Researcher: What is the target, and where on it does the binder sit?

Modeller: It is a betaproteobacterial protein containing an RNA polymerase sigma factor 70 region 4 type 2 domain. The site is mostly helical, with a tryptophan and a tyrosine beside several arginines. All structures and binding outcomes here are computed estimates, not measurements.

Researcher: The target sequence is MHQKQFLAALEACLAALPANTARAFLLREHLGMETGEICKDLGITPTHCWVLLYRARMALRLCLETNWFRK

The starting nanobody, numbered sequentially along its chain, is QVQLQQSGGGLVQAGGSLRLSCAASGRTSSIRAMGWFRQAPGKEREFVGGIEIPPPKITYADSVRGRFTISRDDAKATVYLQMNSLKPEDTAVYYCATLINLDPSDPDSLEVIWGQGTQVTVSS

Folding the sequences together gives this model.
């Protein structure tokens, strides 16, 4: 199943991220939390949350492009 | 270096509209995202919305979704915040911010550059 292989690739890419970066992404993208809620959960500022979410999106795009879509 | 120049703002009645702009100059090719934050007296600065520049993705805080719209000029160096249906709780200093890449060889080398801020006051 293509979906199961994609989810495995996504999980591997997430595991390569720093813990707070991966957690911020998952809280936003899977649980739908807004920035203020993520900030309280992680103990970070809204500015730092913005940086983490940007890093997560860019790193995952690159990881998936390299390890999933290029092959 | 990147410099930000904000314009717009002011006093408006509840239900009214304002448009803020933020023009970037200098090393604008280093800009990865532009966004808006706001800070009301006695409160923490909060995210309002932002746009990632390549590839384009616009995000809004839930409190402003449907009322505020972010757009970007064709020149790619200016971002706007159209604020409609304003409420007294929108009263704050609004800051433009950019995420810039300091070192092209290190994608984690990011810095936030802030605009000077502009006051928006919404009276009842």

How do they meet?

Modeller: The binder's framework and CDR3 cover target Thr47 and Trp50, while all three CDRs meet target Tyr54. CDR2 also reaches target Arg57 and Arg61, and CDR3 reaches target Arg55. Mutations are always in the binder, and each variant is compared with the incumbent, the best design so far.

Researcher: What about Leu99 to Pro with Val112 to Lys, both in CDR3?

Modeller: That is predicted to impair binding severely. Leu99 lies against target Trp50 and Tyr54, and Val112 against target Thr47, but the variant has no reliable pose. Proline may distort the loop, or lysine may bring charge into a snug contact.

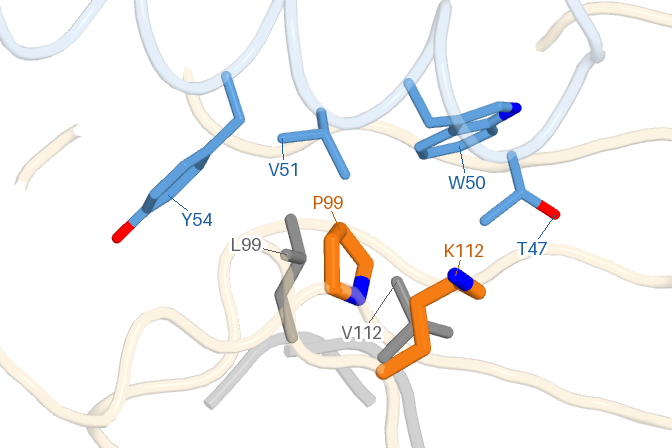
Leu99 to Pro and Val112 to Lys near target Thr47, Trp50, Val51 and Tyr54, with old side chains gray, new ones orange and target residues blue. Dashes in these pictures mark polar contacts in a single prediction; a bond that most other predictions lack is treated as absent in the text.

Researcher: Lys57 to Phe in CDR2, with Asp108 to Ala in CDR3?

Modeller: This variant is predicted to bind more tightly and becomes the incumbent. Phe57 rests on target Arg57 as the lysine does, plausibly without the repulsion between positive charges. Ala108 keeps the backbone hydrogen bond to target Arg55 and also packs there, while binder Leu110 loses that contact. Binder Pro107 gains target Met58. Either mutation could be responsible.

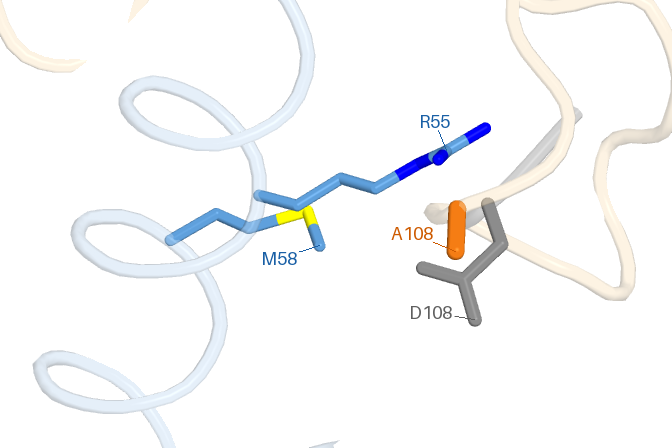
Asp108 to Ala, with target Arg55 and Met58.

Researcher: Met34 to Ile in CDR1, with Pro54 to Gln in CDR2?

Modeller: The pair is predicted to improve binding, so both carry forward into the new incumbent. Either residue at binder position 34 only grazes target Trp50, and Gln54 brushes target Met58 where proline has no steady contact. Binder Ala33 gains target Tyr54, while Pro107 and Ala108 lose their new packing. These small shifts don't clearly explain the gain.

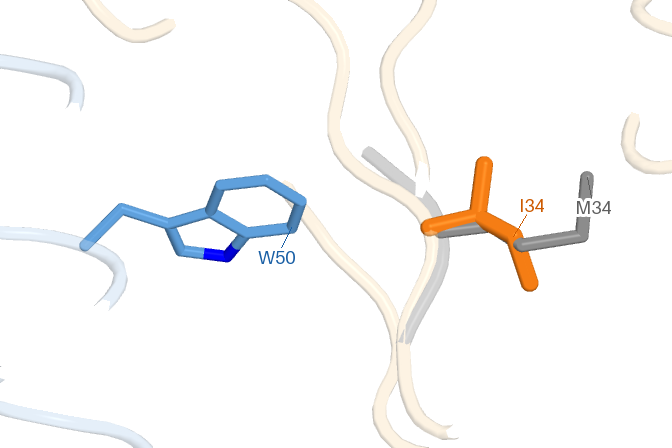
Met34 to Ile, with target Trp50.

Researcher: Pro55 to Val in CDR2, with Thr98 to Asp in CDR3?

Modeller: It ranks far lower, and the binder sits differently. Pro55 contacts target Arg61, whereas Val55 ends up against target Glu34. Asp98 loses threonine's faint touch on target Trp50. Either change might unsettle its loop.

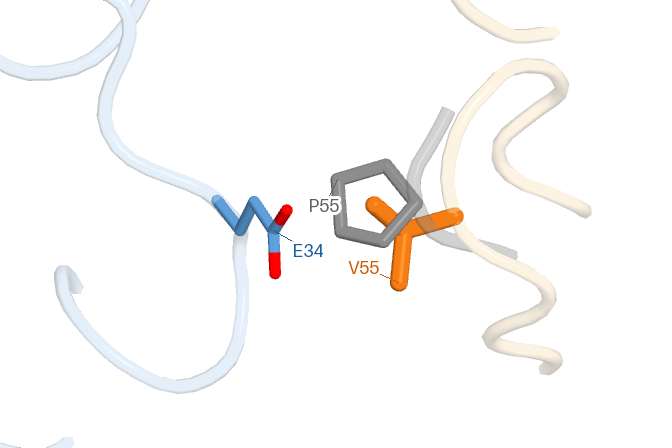
Pro55 to Val, with target Glu34 and the incumbent superimposed on the variant's pose.

Researcher: Glu52 to Val in CDR2, with Val112 to His?

Modeller: This is expected to reduce affinity sharply, and no dependable pose emerges. Glu52 packs against target Tyr54 and forms a salt bridge with target Arg57, which valine cannot make. Histidine may also be too bulky or polar beside target Thr47.

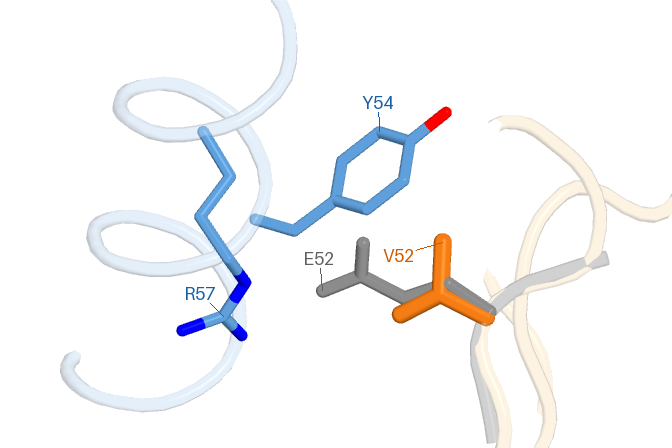
Glu52 to Val, overlaid on the incumbent's pose, with target Tyr54 and Arg57.

Researcher: Ala97 to Val and Ala108 to Val, both in CDR3?

Modeller: The variant is predicted to bind more weakly. Val97 still meets target Trp50, as binder Ala33 now does too. Val108 keeps the backbone bond to target Arg55 and adds packing there. The contacts don't explain the loss, though crowding by a branched side chain is possible.

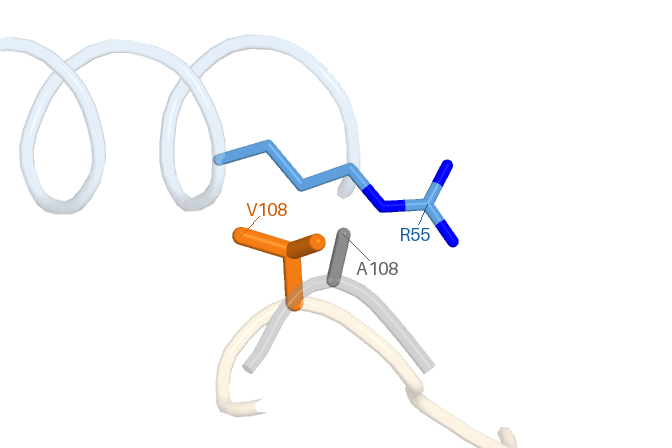
Ala108 to Val, with target Arg55.

Researcher: Ala33 to Ser in CDR1, with Ala97 to Thr?

Modeller: Together they are predicted to be strongly deleterious, leaving the pose uncertain. The alanines touch target Tyr54 and Trp50 respectively. Hydroxyl groups buried against those rings may lack hydrogen-bond partners.

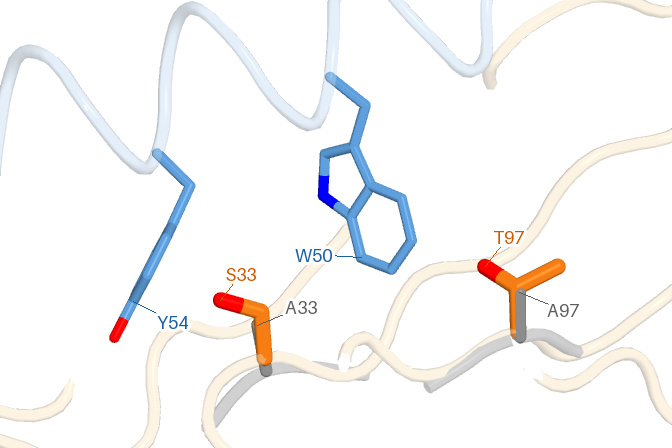
Ala33 to Ser and Ala97 to Thr, overlaid on the incumbent's pose, with target Trp50 and Tyr54.

Researcher: Ala97 to Asp, with Ala108 to Val again?

Modeller: This ranks much lower, with no convincing pose. It differs from the double-valine variant only at binder position 97, so aspartate accounts for the steeper fall. Burying a charge against target Trp50 is probably costly.

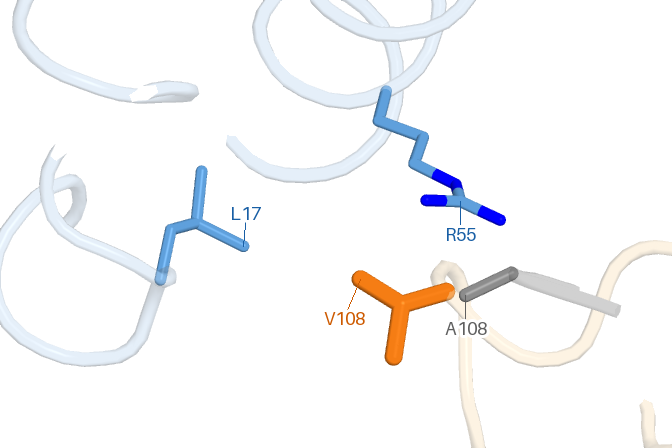
Ala108 to Val, with target Leu17 and Arg55.

Researcher: Arg32 to Asn and Gly35 to Pro, both in CDR1?

Modeller: They are predicted to impair binding greatly, and the binder cannot be placed confidently. Arg32 lies on target Tyr54, which the shorter asparagine may not reach. Gly35 scarcely meets target Trp50, but proline there could strain the nanobody's backbone.

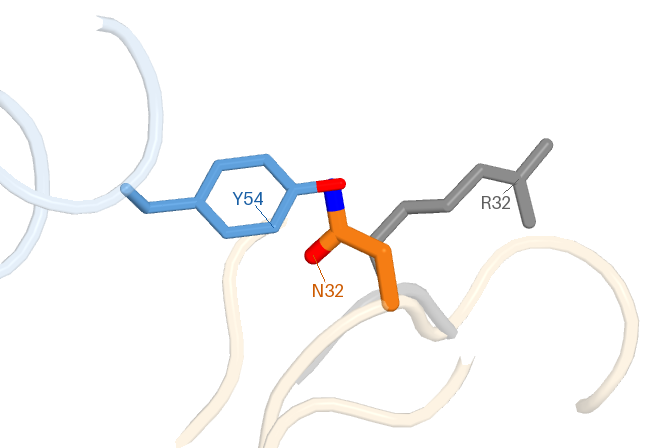
Arg32 to Asn, overlaid on the incumbent's pose, with target Tyr54.

Researcher: Phe57 to Ile, with Thr98 to Glu?

Modeller: Affinity is expected to fall. Ile57 only skims target Arg57, and Glu98, like threonine, hardly touches target Trp50. Binder Arg32 and Glu52 also lose their packing on target Tyr54 and Arg57 respectively. A flat ring may suit the arginine better, though Glu98 could share the blame.

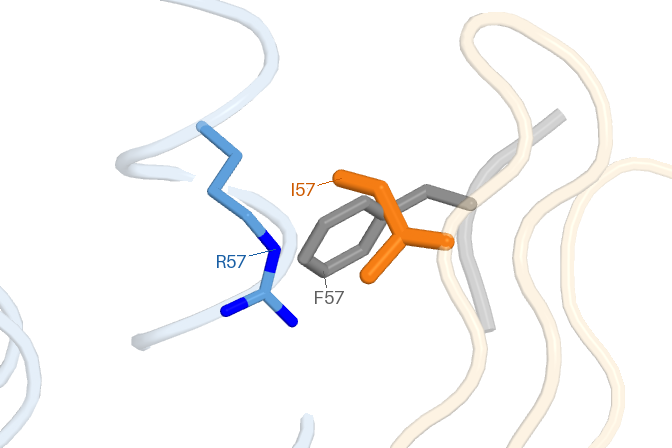
Phe57 to Ile, with target Arg57.

Researcher: Arg32 to Trp, with Pro55 to Ser?

Modeller: Much weaker binding is predicted, without a trustworthy pose. Both the arginine on target Tyr54 and the proline on target Arg61 are gone. Tryptophan may fit poorly, or serine may offer too little packing surface.

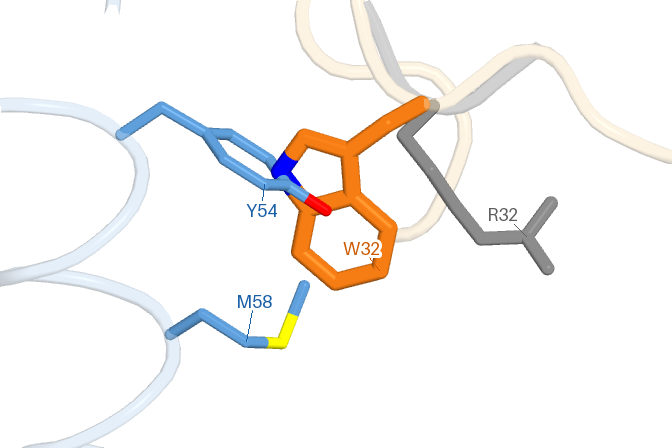
Arg32 to Trp, overlaid on the incumbent's pose, with target Tyr54 and Met58.

Researcher: Ile34 to Thr, with Ala108 to Asp?

Modeller: That is predicted to be neutral, so the incumbent stays. Thr34 remains marginal to target Trp50. Asp108 keeps the backbone bond and adds a salt bridge to target Arg55, which binder Leu110 touches again. An extra salt bridge need not bring a net gain, perhaps because its charges must shed water.

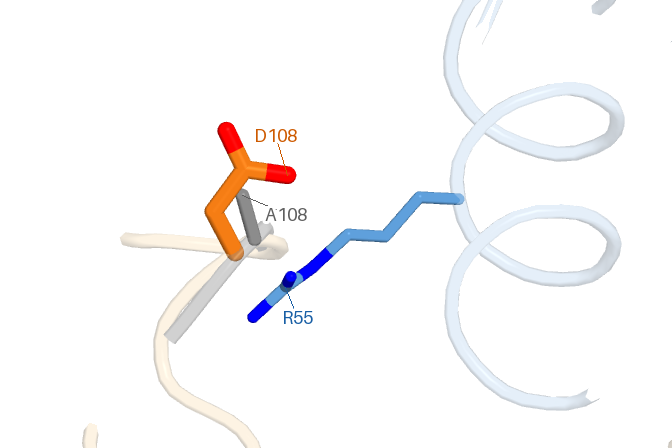
Ala108 to Asp, with target Arg55.

Researcher: Arg32 to Tyr, with Phe57 to Tyr?

Modeller: The variant ranks far lower and has no well-defined pose. The originals contact target Tyr54 and Arg57 respectively. Phe57 gains only a hydroxyl, so I suspect the loss of Arg32, whose positive charge can interact favorably with an aromatic ring, but it is never changed alone.

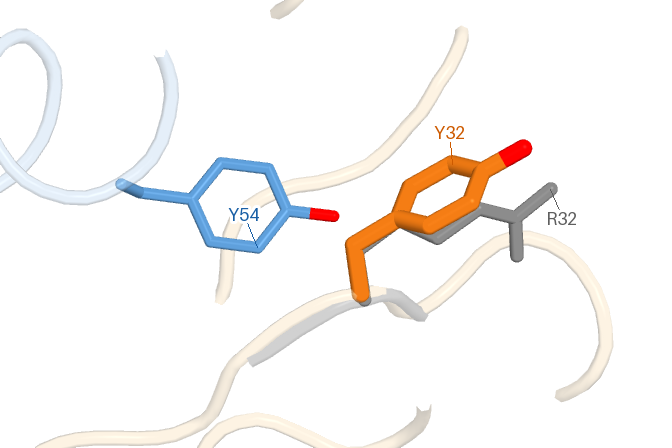
Arg32 to Tyr, overlaid on the incumbent's pose, with target Tyr54.

Researcher: Pro55 to Ala, with Ala97 to His?

Modeller: This is expected to reduce affinity drastically, and the pose is unresolved. Alanine offers target Arg61 less surface than proline does, and histidine may not fit where Ala97 meets target Trp50.

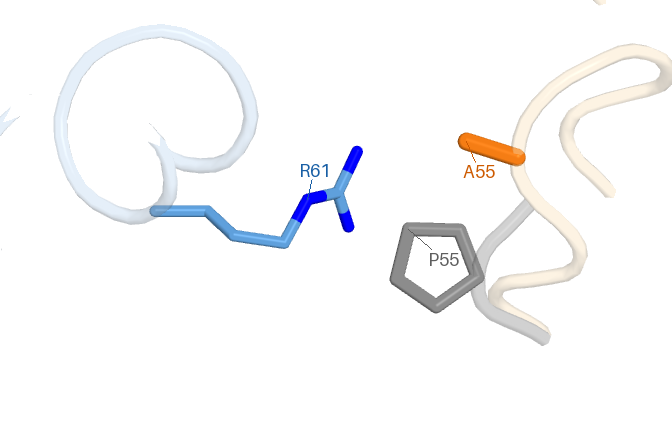
Pro55 to Ala, with target Arg61.

Researcher: Ile34 to Thr, with Pro55 to Tyr?

Modeller: It ranks about level with the incumbent, which stays. Tyr55 preserves the contact with target Arg61, Thr34 still just grazes target Trp50, and binder Ala108 regains packing on target Arg55. Proline thus seems replaceable, perhaps because another ring can cover the arginine.

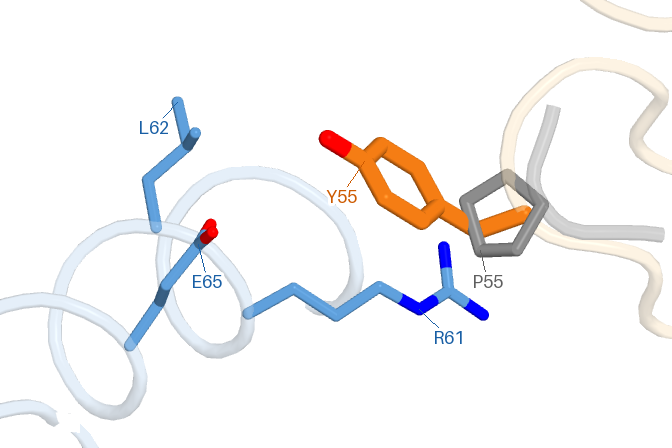
Pro55 to Tyr, with target Arg61, Leu62 and Glu65.

Researcher: Ala33 to Ile, with Ile34 to Leu?

Modeller: These are predicted to be highly deleterious. Ile33 reaches target Trp50 as well as Tyr54, while Leu34 stays peripheral to Trp50. Binder Arg65 gains a salt bridge with target Glu34, and binder Leu110 gains target Arg55. The added contacts don't explain the drop, though isoleucine might crowd the rings.

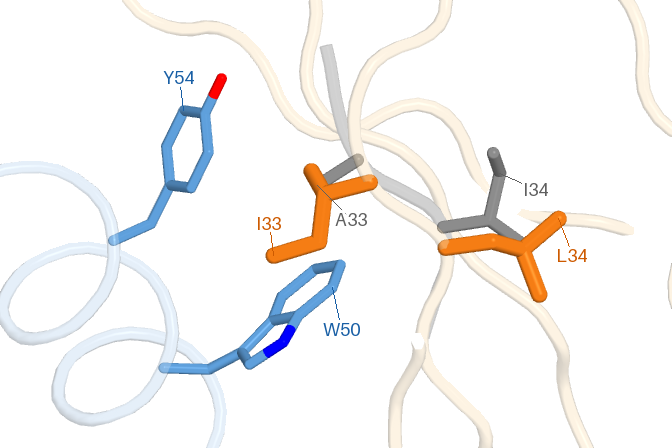
Ala33 to Ile and Ile34 to Leu, with target Trp50 and Tyr54.

Researcher: Which design is best overall?

Modeller: The one carrying Met34 to Ile, Pro54 to Gln, Lys57 to Phe and Asp108 to Ala. It ranks far higher than the start, with moderate confidence in its predicted interface.

Its sequence is QVQLQQSGGGLVQAGGSLRLSCAASGRTSSIRAIGWFRQAPGKEREFVGGIEIQPPFITYADSVRGRFTISRDDAKATVYLQMNSLKPEDTAVYYCATLINLDPSDPASLEVIWGQGTQVTVSS

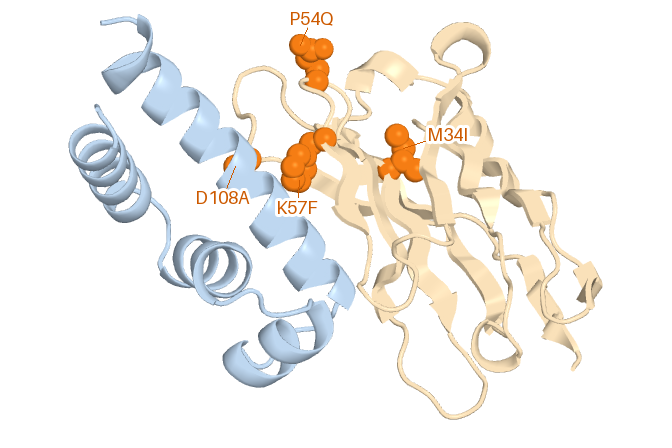
The whole final complex, with the target pale blue, the binder pale orange and side chains that differ from the start as orange spheres.

Researcher: What does this target want from a binder?

Modeller: The predictions favor a close, largely nonpolar cover over target Thr47, Trp50 and Tyr54. Binder Phe37, Phe47, Leu99, Leu110, Val112 and Trp114 supply it, with small alanines at 33 and 97 and Arg32 on the tyrosine. At target Arg57 they favor binder Glu52 for the salt bridge and Phe57 for packing. Target Arg61 accepts proline or tyrosine at binder position 55, and target Arg55 bonds to the backbone at binder position 108, where alanine or aspartate serves.

Because the mutations come in pairs, these individual preferences are inferences. The predictions argue against bulk or polarity at binder positions 33 and 97, especially charge at 97, against new prolines at 35 or 99, and against giving up Arg32, Glu52 or Val112. More contacts alone do not make predicted binding tighter.